The starting design is an 82-residue minibinder that lays its second helix across a DUF1433 domain-containing protein from Staphylococcus, with its third helix and a loop alongside.

Target sequence: MHKHKKDKYIETQKARIDLYFKYNLKNYNSLQITNTYKTPMGGYFISGHINNDKRYYFDAHISSIESYQFNGNLGFNPKTLEKLFYHPDPAKQLKPNDIIKHEHLNKQDYEAEPPIIWGF

Starting binder sequence: EITFEYLLKQAKKKGIKLTQNQYFVLKIMYEFVKKLAGKISEKEVKERLRKFLEGFIKLKAPMFSEEDLKIVEKLLIEGFFQ

The two are predicted to dock like this:
């Protein structure tokens, strides 16, 4: 039961990260999640890369500020992934919440409650 | 209460245009400092912040530079204590 809730949460945040890359990157083809963990200071990291290429590394951060739903707080390899952004200025980037709203996507496909217990 | 939006306004006021990786680290570290500010001294916050940022760069080295660390530290300390 706890593994299912964690898996559902991670898959939902992966869908939000996928949406973010789809609307903000040139030449985005696929998303690979390589690590997930809860930080000591609260919040979650979801790490991975795109296009089956480990050089295009990213780390997504999710916290209570975004109601525990990924909304664009993402770091990346500046030598690779940064060059794929249509707009490298973070103020001009499209955020998952806005994309979901403007594209009339189903919120239930992109939101889930974070697990209370991350890993035993 | 010091908000993340206040820190962004202060950065703009100082002519600092944050890169996405600087914004990313600033937002994470804002949450760290917010929990500590008002509970321990500025000196202690600065010491813990520096240790955390140094460890963070070690783990995420391709993502962050020494310059990123300096900008983030400056904004946080000046925002919460000056």
């Amino acid at each position: 039961m706890h593994k299912h809730k964690k898996d559902k949460y991670i898959e939902t945040q992966k869908a939000r990260i996928d949406l973010y890359f789809k609307y903000n990157l040139k030449n985005y083809n696929s998303l690979q999640i390589t690590n997930t963990y809860k930080t000591p200071m609260g919040g979650y990291f979801i790490s991975g890369h795109i296009n089956n290429d480990k050089r295009y590394y990213f780390d997504a951060h999710i916290s209570s500020i975004e109601s525990y739903q990924f909304n664009g707080n993402l770091g990346f390899n500046p030598k690779t992934l940064e060059k794929l952004f249509y707009h490298p200025d973070p103020a001009k980037q499209l955020k998952p919440n806005d994309i979901i709203k403007h594209e009339h996507l189903n919120k239930q496909d992109y939101e889930a409650e974070p697990p209370i217990i991350w890993g035993f | 209460e010091i908000t993340f939006e206040y820190l962004l306004k202060q950065a703009k006021k100082k002519g600092i245009k944050l890169t996405q990786n600087q914004y990313f680290v600033l937002k994470i570290m804002y949450e760290f400092v917010k929990k500590l500010a008002g509970k321990i001294s500025e000196k202690e916050v600065k010491e813990r912040l520096r240790k955390f940022l140094e460890g963070f760069i070690k783990l995420k080295a391709p993502m962050f530079s020494e310059e990123d660390l300096k900008i983030v530290e400056k904004l946080l300390i000046e925002g919460f204590f000056q």

Near one end of helix 2, binder Gln20 and Asn21 meet target Phe76. In the middle, binder Phe24 and Ile28 rest on the target's strands at Phe45 and His61, and the far end reaches target loops at Met41 and Ile65. All structures here are computed, and every verdict on binding comes from scoring their interfaces, not from measurement.

Each variant is made from, and compared with, the best design so far, called the parent sequence.

## Variant 1

What follows from Asn21Met and Phe32Met, both in helix 2?

Prediction: The variant is predicted to bind more weakly and is set aside. Asn21 hydrogen-bonds to the backbone of target Phe76, whereas Met21 only touches target Gly75. Met32 keeps the contact with target Met41. The lost hydrogen bond is a plausible cause, though the two replacements are not separated.

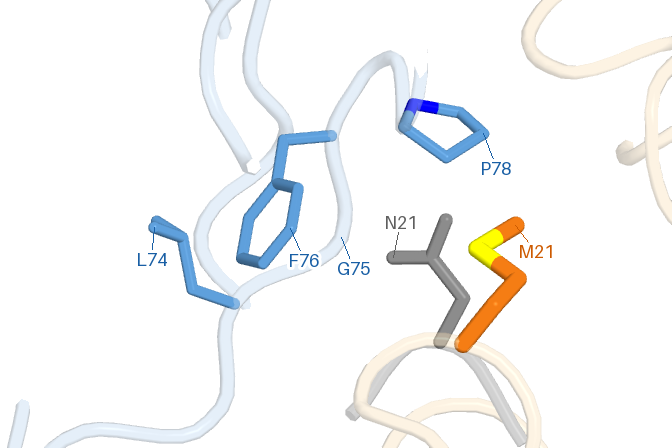
Asn21Met beside target Gly75 and Phe76, with the old side chain gray, the new one orange and target residues blue. The close-ups each come from a single predicted structure, whose polar contacts are dashed; the text counts only contacts that most of the models share.

## Variant 2

How does Ile28Tyr, midway along helix 2, fare?

Prediction: It is inferior by the score, so the parent sequence stands. Tyr28 retains isoleucine's contacts with target Phe45 and His61 and also reaches target Thr39 and Met41. These contacts do not explain the decline.

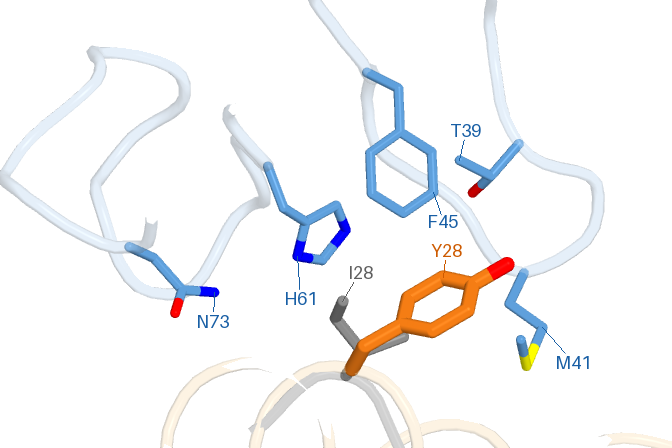
Ile28Tyr among target Thr39, Met41, Phe45 and His61.

## Variant 3

What happens with Phe24Glu in helix 2 and Met63Ser in the loop after helix 3?

Prediction: This pair is predicted to bind far more weakly and is dropped. Phe24 spans target Phe45, Asp59, His61, Asn73, Leu74 and Gly75, of which Glu24 keeps only Leu74. Ser63 leaves target Tyr57 but hydrogen-bonds to target Asp59 and the backbone of Gly75 and Phe76, and the binder shifts. The new polar bonds apparently cannot repay the lost packing.

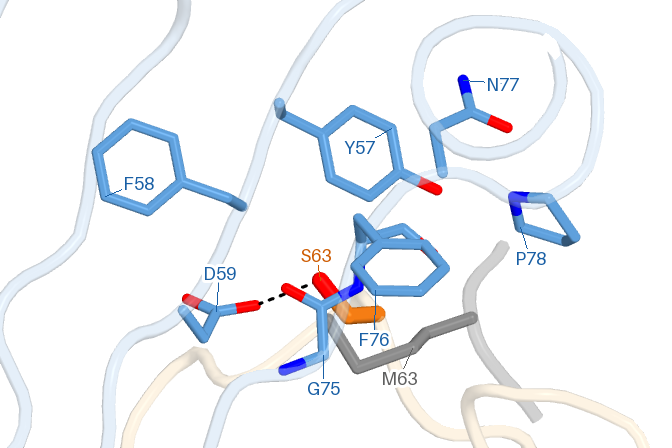
Met63Ser near target Tyr57, Asp59, Gly75 and Phe76.

## Variant 4

What does Gln20Asp do near the start of helix 2?

Prediction: By the score it is far inferior, and it is not kept. Gln20 hydrogen-bonds to target Tyr20, Gln93 and the Leu74 backbone while lying against target Phe76 and Pro90. The variant cannot be placed reliably, so its contacts are unknown. A short, charged side chain may be poorly suited to those nonpolar rings.

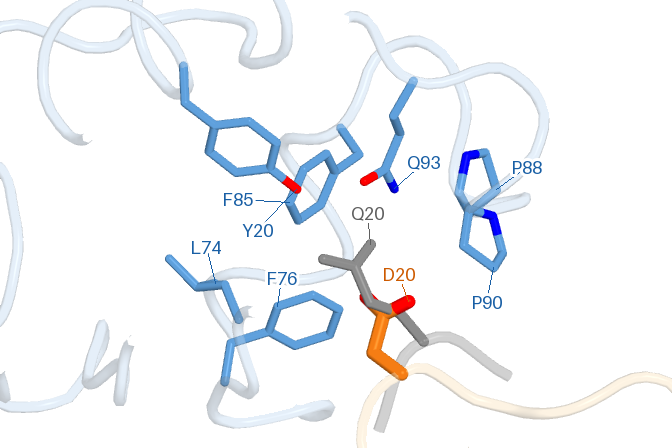
Gln20Asp, laid onto the parent sequence's pose, with target Tyr20, Phe76, Pro90 and Gln93.

## Variant 5

How does Lys17Gln, in the loop before helix 2, compare?

Prediction: Modelled binding is about the same, and Lys17 stays. The lysine only grazes target Asp89, and glutamine finds no lasting partner, so there seems little to lose.

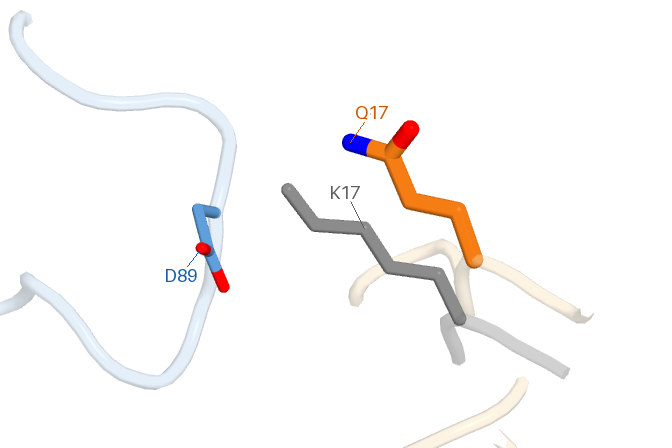
Lys17Gln near target Asp89.

## Variant 6

What comes of combining Gln20His and Glu31Leu in helix 2?

Prediction: The combination is predicted to bind more weakly and is discarded. His20 stays against target Phe76 and Pro90 but makes none of glutamine's hydrogen bonds. Leu31 still touches target Ile65 but cannot bond to target Ser63. Both give up polar bonds for little new packing, and either could be responsible.

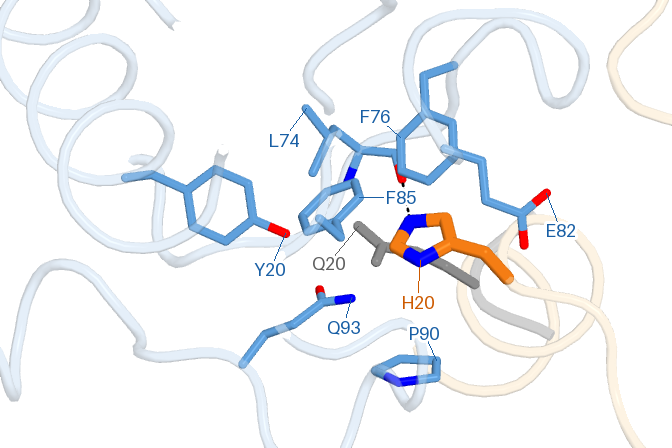
Gln20His with target Tyr20, Phe76, Pro90 and Gln93.

## Variant 7

What follows from Val25Leu and Lys27Met in helix 2?

Prediction: This variant is predicted to bind more tightly and becomes the parent sequence. Met27 gives up lysine's salt bridge to target Glu66, keeps target Ile65 and Asn73, and adds target His61. An uncharged chain may suit the surface beside that isoleucine. Neither residue at position 25 steadily touches the target, but Leu25 could act within the binder, so the credit cannot be assigned.

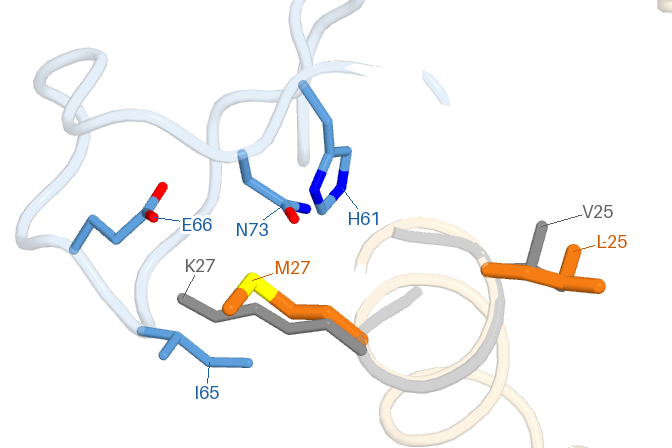
Lys27Met and Val25Leu with target His61, Ile65, Glu66 and Asn73.

## Variant 8

How does Gln20Met, early in helix 2, fare?

Prediction: It is superior by the score and is carried forward. Met20 forfeits glutamine's hydrogen bonds but lies against target Phe76, Phe85, Pro88, Asp89, Pro90 and Gln93. Binder Tyr23 also comes to rest on target Pro90. With so much phenylalanine and proline lining this site, a flexible nonpolar chain probably gains more from packing than it loses in bonds.

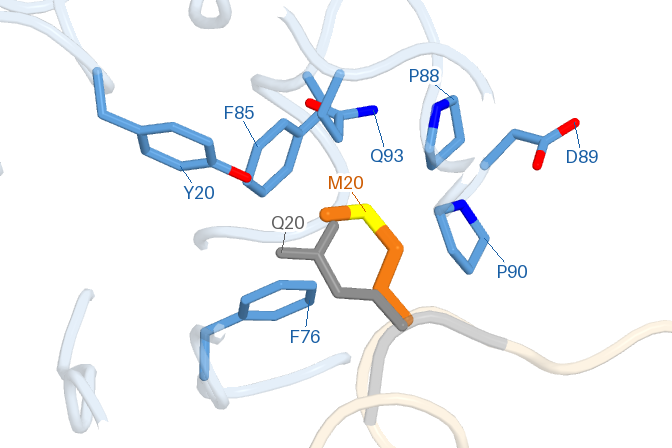
Gln20Met among target Phe76, Phe85, Pro88 and Pro90.

## Variant 9

What does Glu31Thr do late in helix 2?

Prediction: The score is essentially level, and Glu31 is retained. In the parent sequence, glutamate hydrogen-bonds to target Ser63 and Ser64, while threonine keeps only the contact with target Ile65. Those bonds seem to be worth little, perhaps because water competes for them.

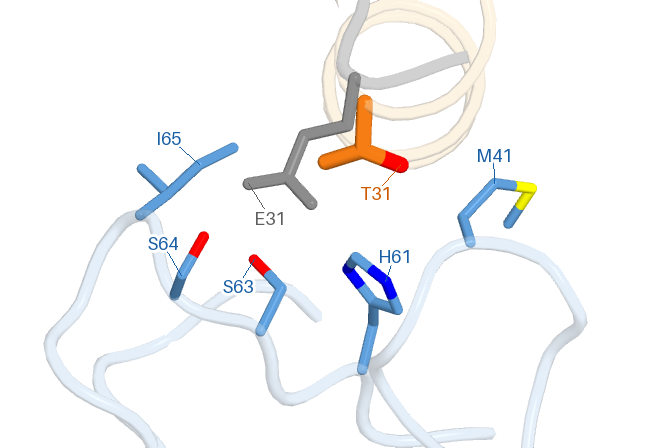
Glu31Thr beside target Ser63, Ser64 and Ile65.

## Variant 10

What happens when helix 2 carries both Phe24Ile and Met27Ile?

Prediction: The binder is predicted to bind far more weakly, and neither replacement is kept. Ile24 holds target Asn73 and Leu74 but loses Phe45, Asp59, His61 and Gly75. Ile27 no longer reaches target Ile65, nor does binder Tyr30, and the pose moves. Isoleucine, branched close to the backbone, probably lacks the reach needed at one or both positions.

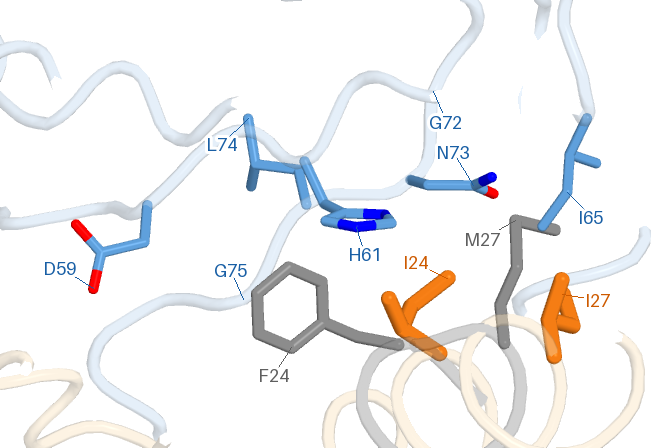
Phe24Ile and Met27Ile with target His61, Ile65, Asn73 and Leu74.

## Variant 11

How does Phe32Leu, late in helix 2, compare?

Prediction: It is predicted to bind about as tightly, and Phe32 stays. Both side chains touch target Met41, which suggests that this contact does not need an aromatic ring.

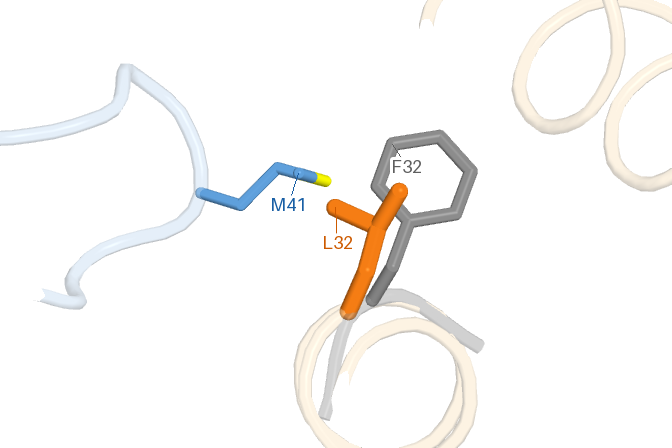
Phe32Leu beside target Met41.

## Variant 12

What is the effect of Met27Phe in helix 2?

Prediction: Little changes by the score, so Met27 remains. The ring keeps target Ile65 and Asn73 and adds target His61 and Glu66. Meanwhile a salt bridge that binder Lys17 makes with target Asp89 in the parent sequence disappears. The site appears to accept a larger nonpolar group without rewarding it.

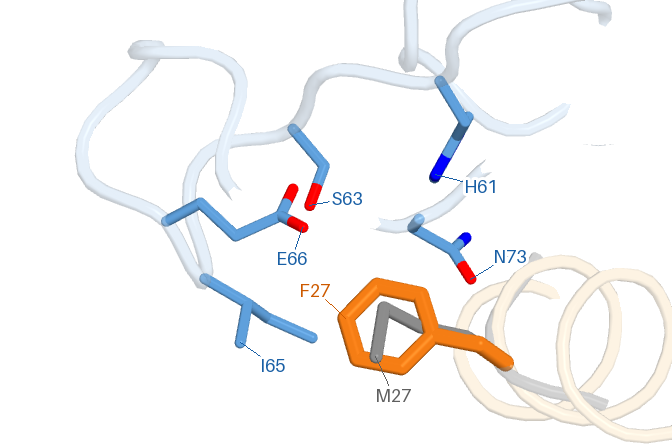
Met27Phe with target His61, Ile65, Glu66 and Asn73.

## Variant 13

What does Ile28Asn do in the middle of helix 2?

Prediction: The variant is inferior by the score and is set aside. Asn28 touches target Phe45 and His61, as isoleucine does, and adds a hydrogen bond to that histidine. Stripping water from an amide next to a phenyl ring may cost more than the bond returns.

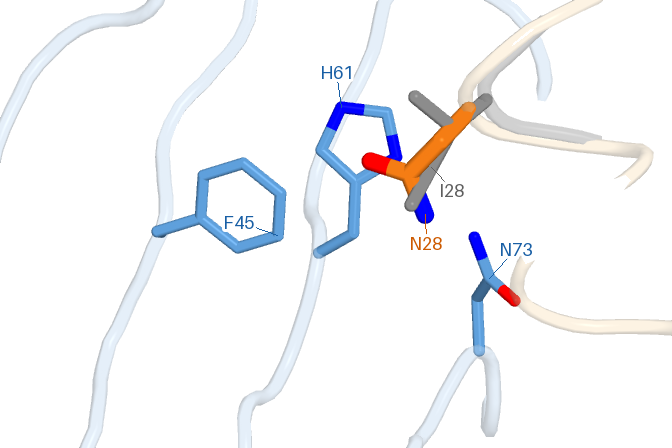
Ile28Asn near target Phe45, His61 and Asn73.

## Variant 14

How does Lys17Arg, in the loop before helix 2, fare?

Prediction: Computed binding hardly moves, and Lys17 is kept. Arginine preserves the charge but loses the salt bridge to target Asp89 and settles on no other partner. That peripheral bridge therefore seems to contribute little.

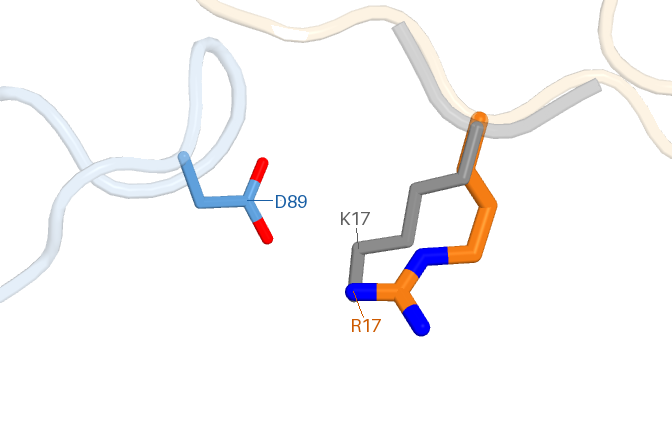
Lys17Arg near target Asp89.

## Variant 15

What comes of Met20Trp and Lys35Arg, at opposite ends of helix 2?

Prediction: Together they are far inferior by the score, and both are dropped. Trp20 keeps most of methionine's neighbours, adds target Glu82 and hydrogen-bonds to the backbone of target Pro88. However, binder Asn21 loses its packing against target Phe76, and Arg35 only brushes target Met41, where lysine rests against it. The bulky indole may disturb the local fit, but the contacts do not clearly explain so large a loss, and arginine may share in it.

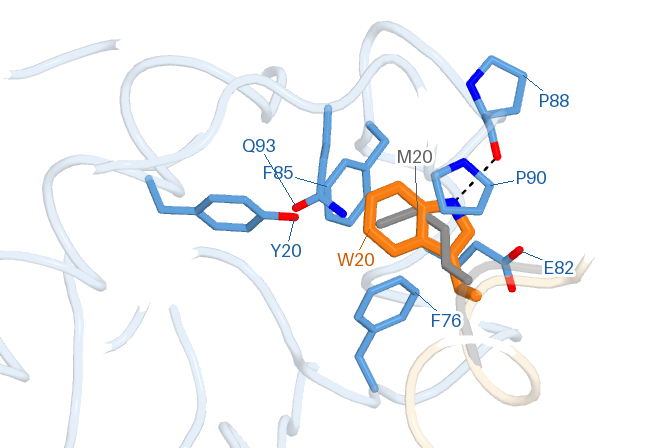
Met20Trp among target Phe76, Glu82, Phe85, Pro88 and Pro90.

## Variant 16

What does Ile28Tyr do in helix 2 of the current parent sequence?

Prediction: The variant is predicted to bind far more tightly and becomes the parent sequence. Tyr28 keeps target Phe45 and His61 and extends to target Thr39 and Met41, plausibly covering more surface than isoleucine can. Yet the same replacement touches the same residues in variant 2, where it is inferior by the score. The backgrounds differ by Met20, Leu25 and Met27, so the benefit seems to depend on one or more of these, in a way the contacts do not reveal.

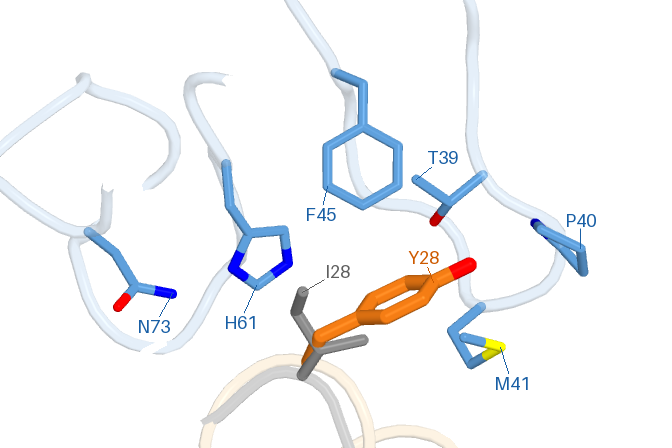
Ile28Tyr with target Thr39, Pro40, Met41, Phe45 and His61.

## Variant 17

What is the effect of Asn21Val, early in helix 2?

Prediction: It is predicted to bind more weakly, so Asn21 stays. Valine still touches target Phe76, but its side chain cannot hydrogen-bond to that residue's backbone. Variant 1 loses the same bond, and this lone replacement strengthens the inference that it matters.

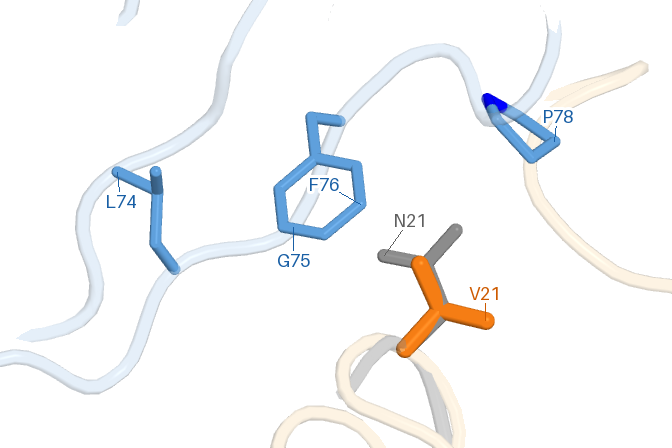
Asn21Val beside target Gly75, Phe76 and Pro78.

## Variant 18

How does Phe56Ile, in helix 3, compare?

Prediction: The score marks it as inferior, and Phe56 is retained. Phenylalanine leans on target Phe45, whereas isoleucine has no stable contact with the target. Helix 3 probably needs the longer side chain to reach that strand.

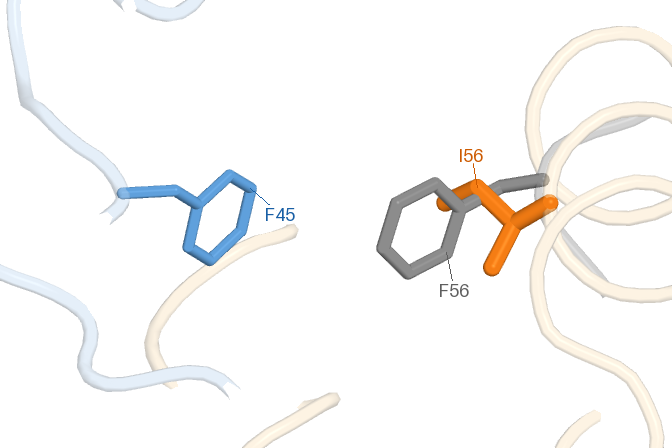
Phe56Ile near target Phe45.

## Variant 19

What follows from Phe24Thr and Tyr30Trp in helix 2?

Prediction: This pair is predicted to bind far more weakly and is discarded. Thr24 hydrogen-bonds to target Asn73 and the Leu74 backbone but loses target Phe45, Asp59 and His61. Trp30 touches target Ile65 as tyrosine does. The missing ring at position 24 is the likelier cause, since every variant lacking it is far inferior by the score, although each carries a second replacement.

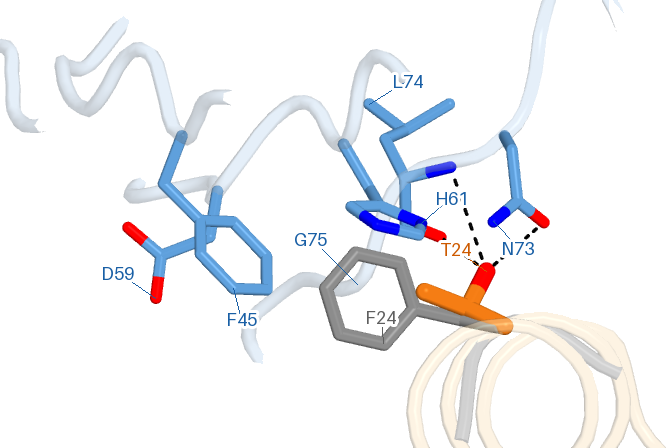
Phe24Thr with target Phe45, Asp59, His61, Asn73 and Leu74.

## The resulting design

The best design is variant 16, which carries Gln20Met, Val25Leu, Lys27Met and Ile28Tyr. It is predicted to bind far more tightly than the starting design, and its interface is modelled with confidence.

Final binder sequence: EITFEYLLKQAKKKGIKLTMNQYFLLMYMYEFVKKLAGKISEKEVKERLRKFLEGFIKLKAPMFSEEDLKIVEKLLIEGFFQ

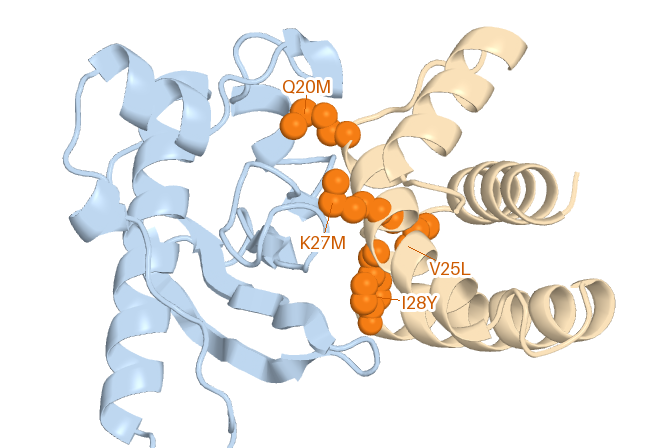
The whole final complex, with the target pale blue, the binder pale orange and side chains that differ from the start as orange spheres.

## What this target wants

The predictions favor a largely nonpolar face on helix 2, centred on aromatic rings. Binder Phe24 spreads over the target's strands, Phe56 supports it from helix 3 at target Phe45, and Tyr28 extends the patch to target Thr39 and Met41. That tyrosine is favored only in the background containing Met20, Leu25 and Met27.

At binder position 20, they favor flexible methionine among the target's phenylalanines and prolines. At position 27, methionine and phenylalanine serve about equally beside target Ile65. The polar contact most worth keeping appears to be the bond from binder Asn21 to the backbone of target Phe76. Binder positions 17, 31 and 32 tolerate the single replacements tried.

The predictions argue against aspartate at binder position 20, valine at 21, asparagine at 28 and isoleucine at 56. With less certainty, because the replacements come in pairs, they also argue against histidine or tryptophan at 20 and against giving up the ring at 24.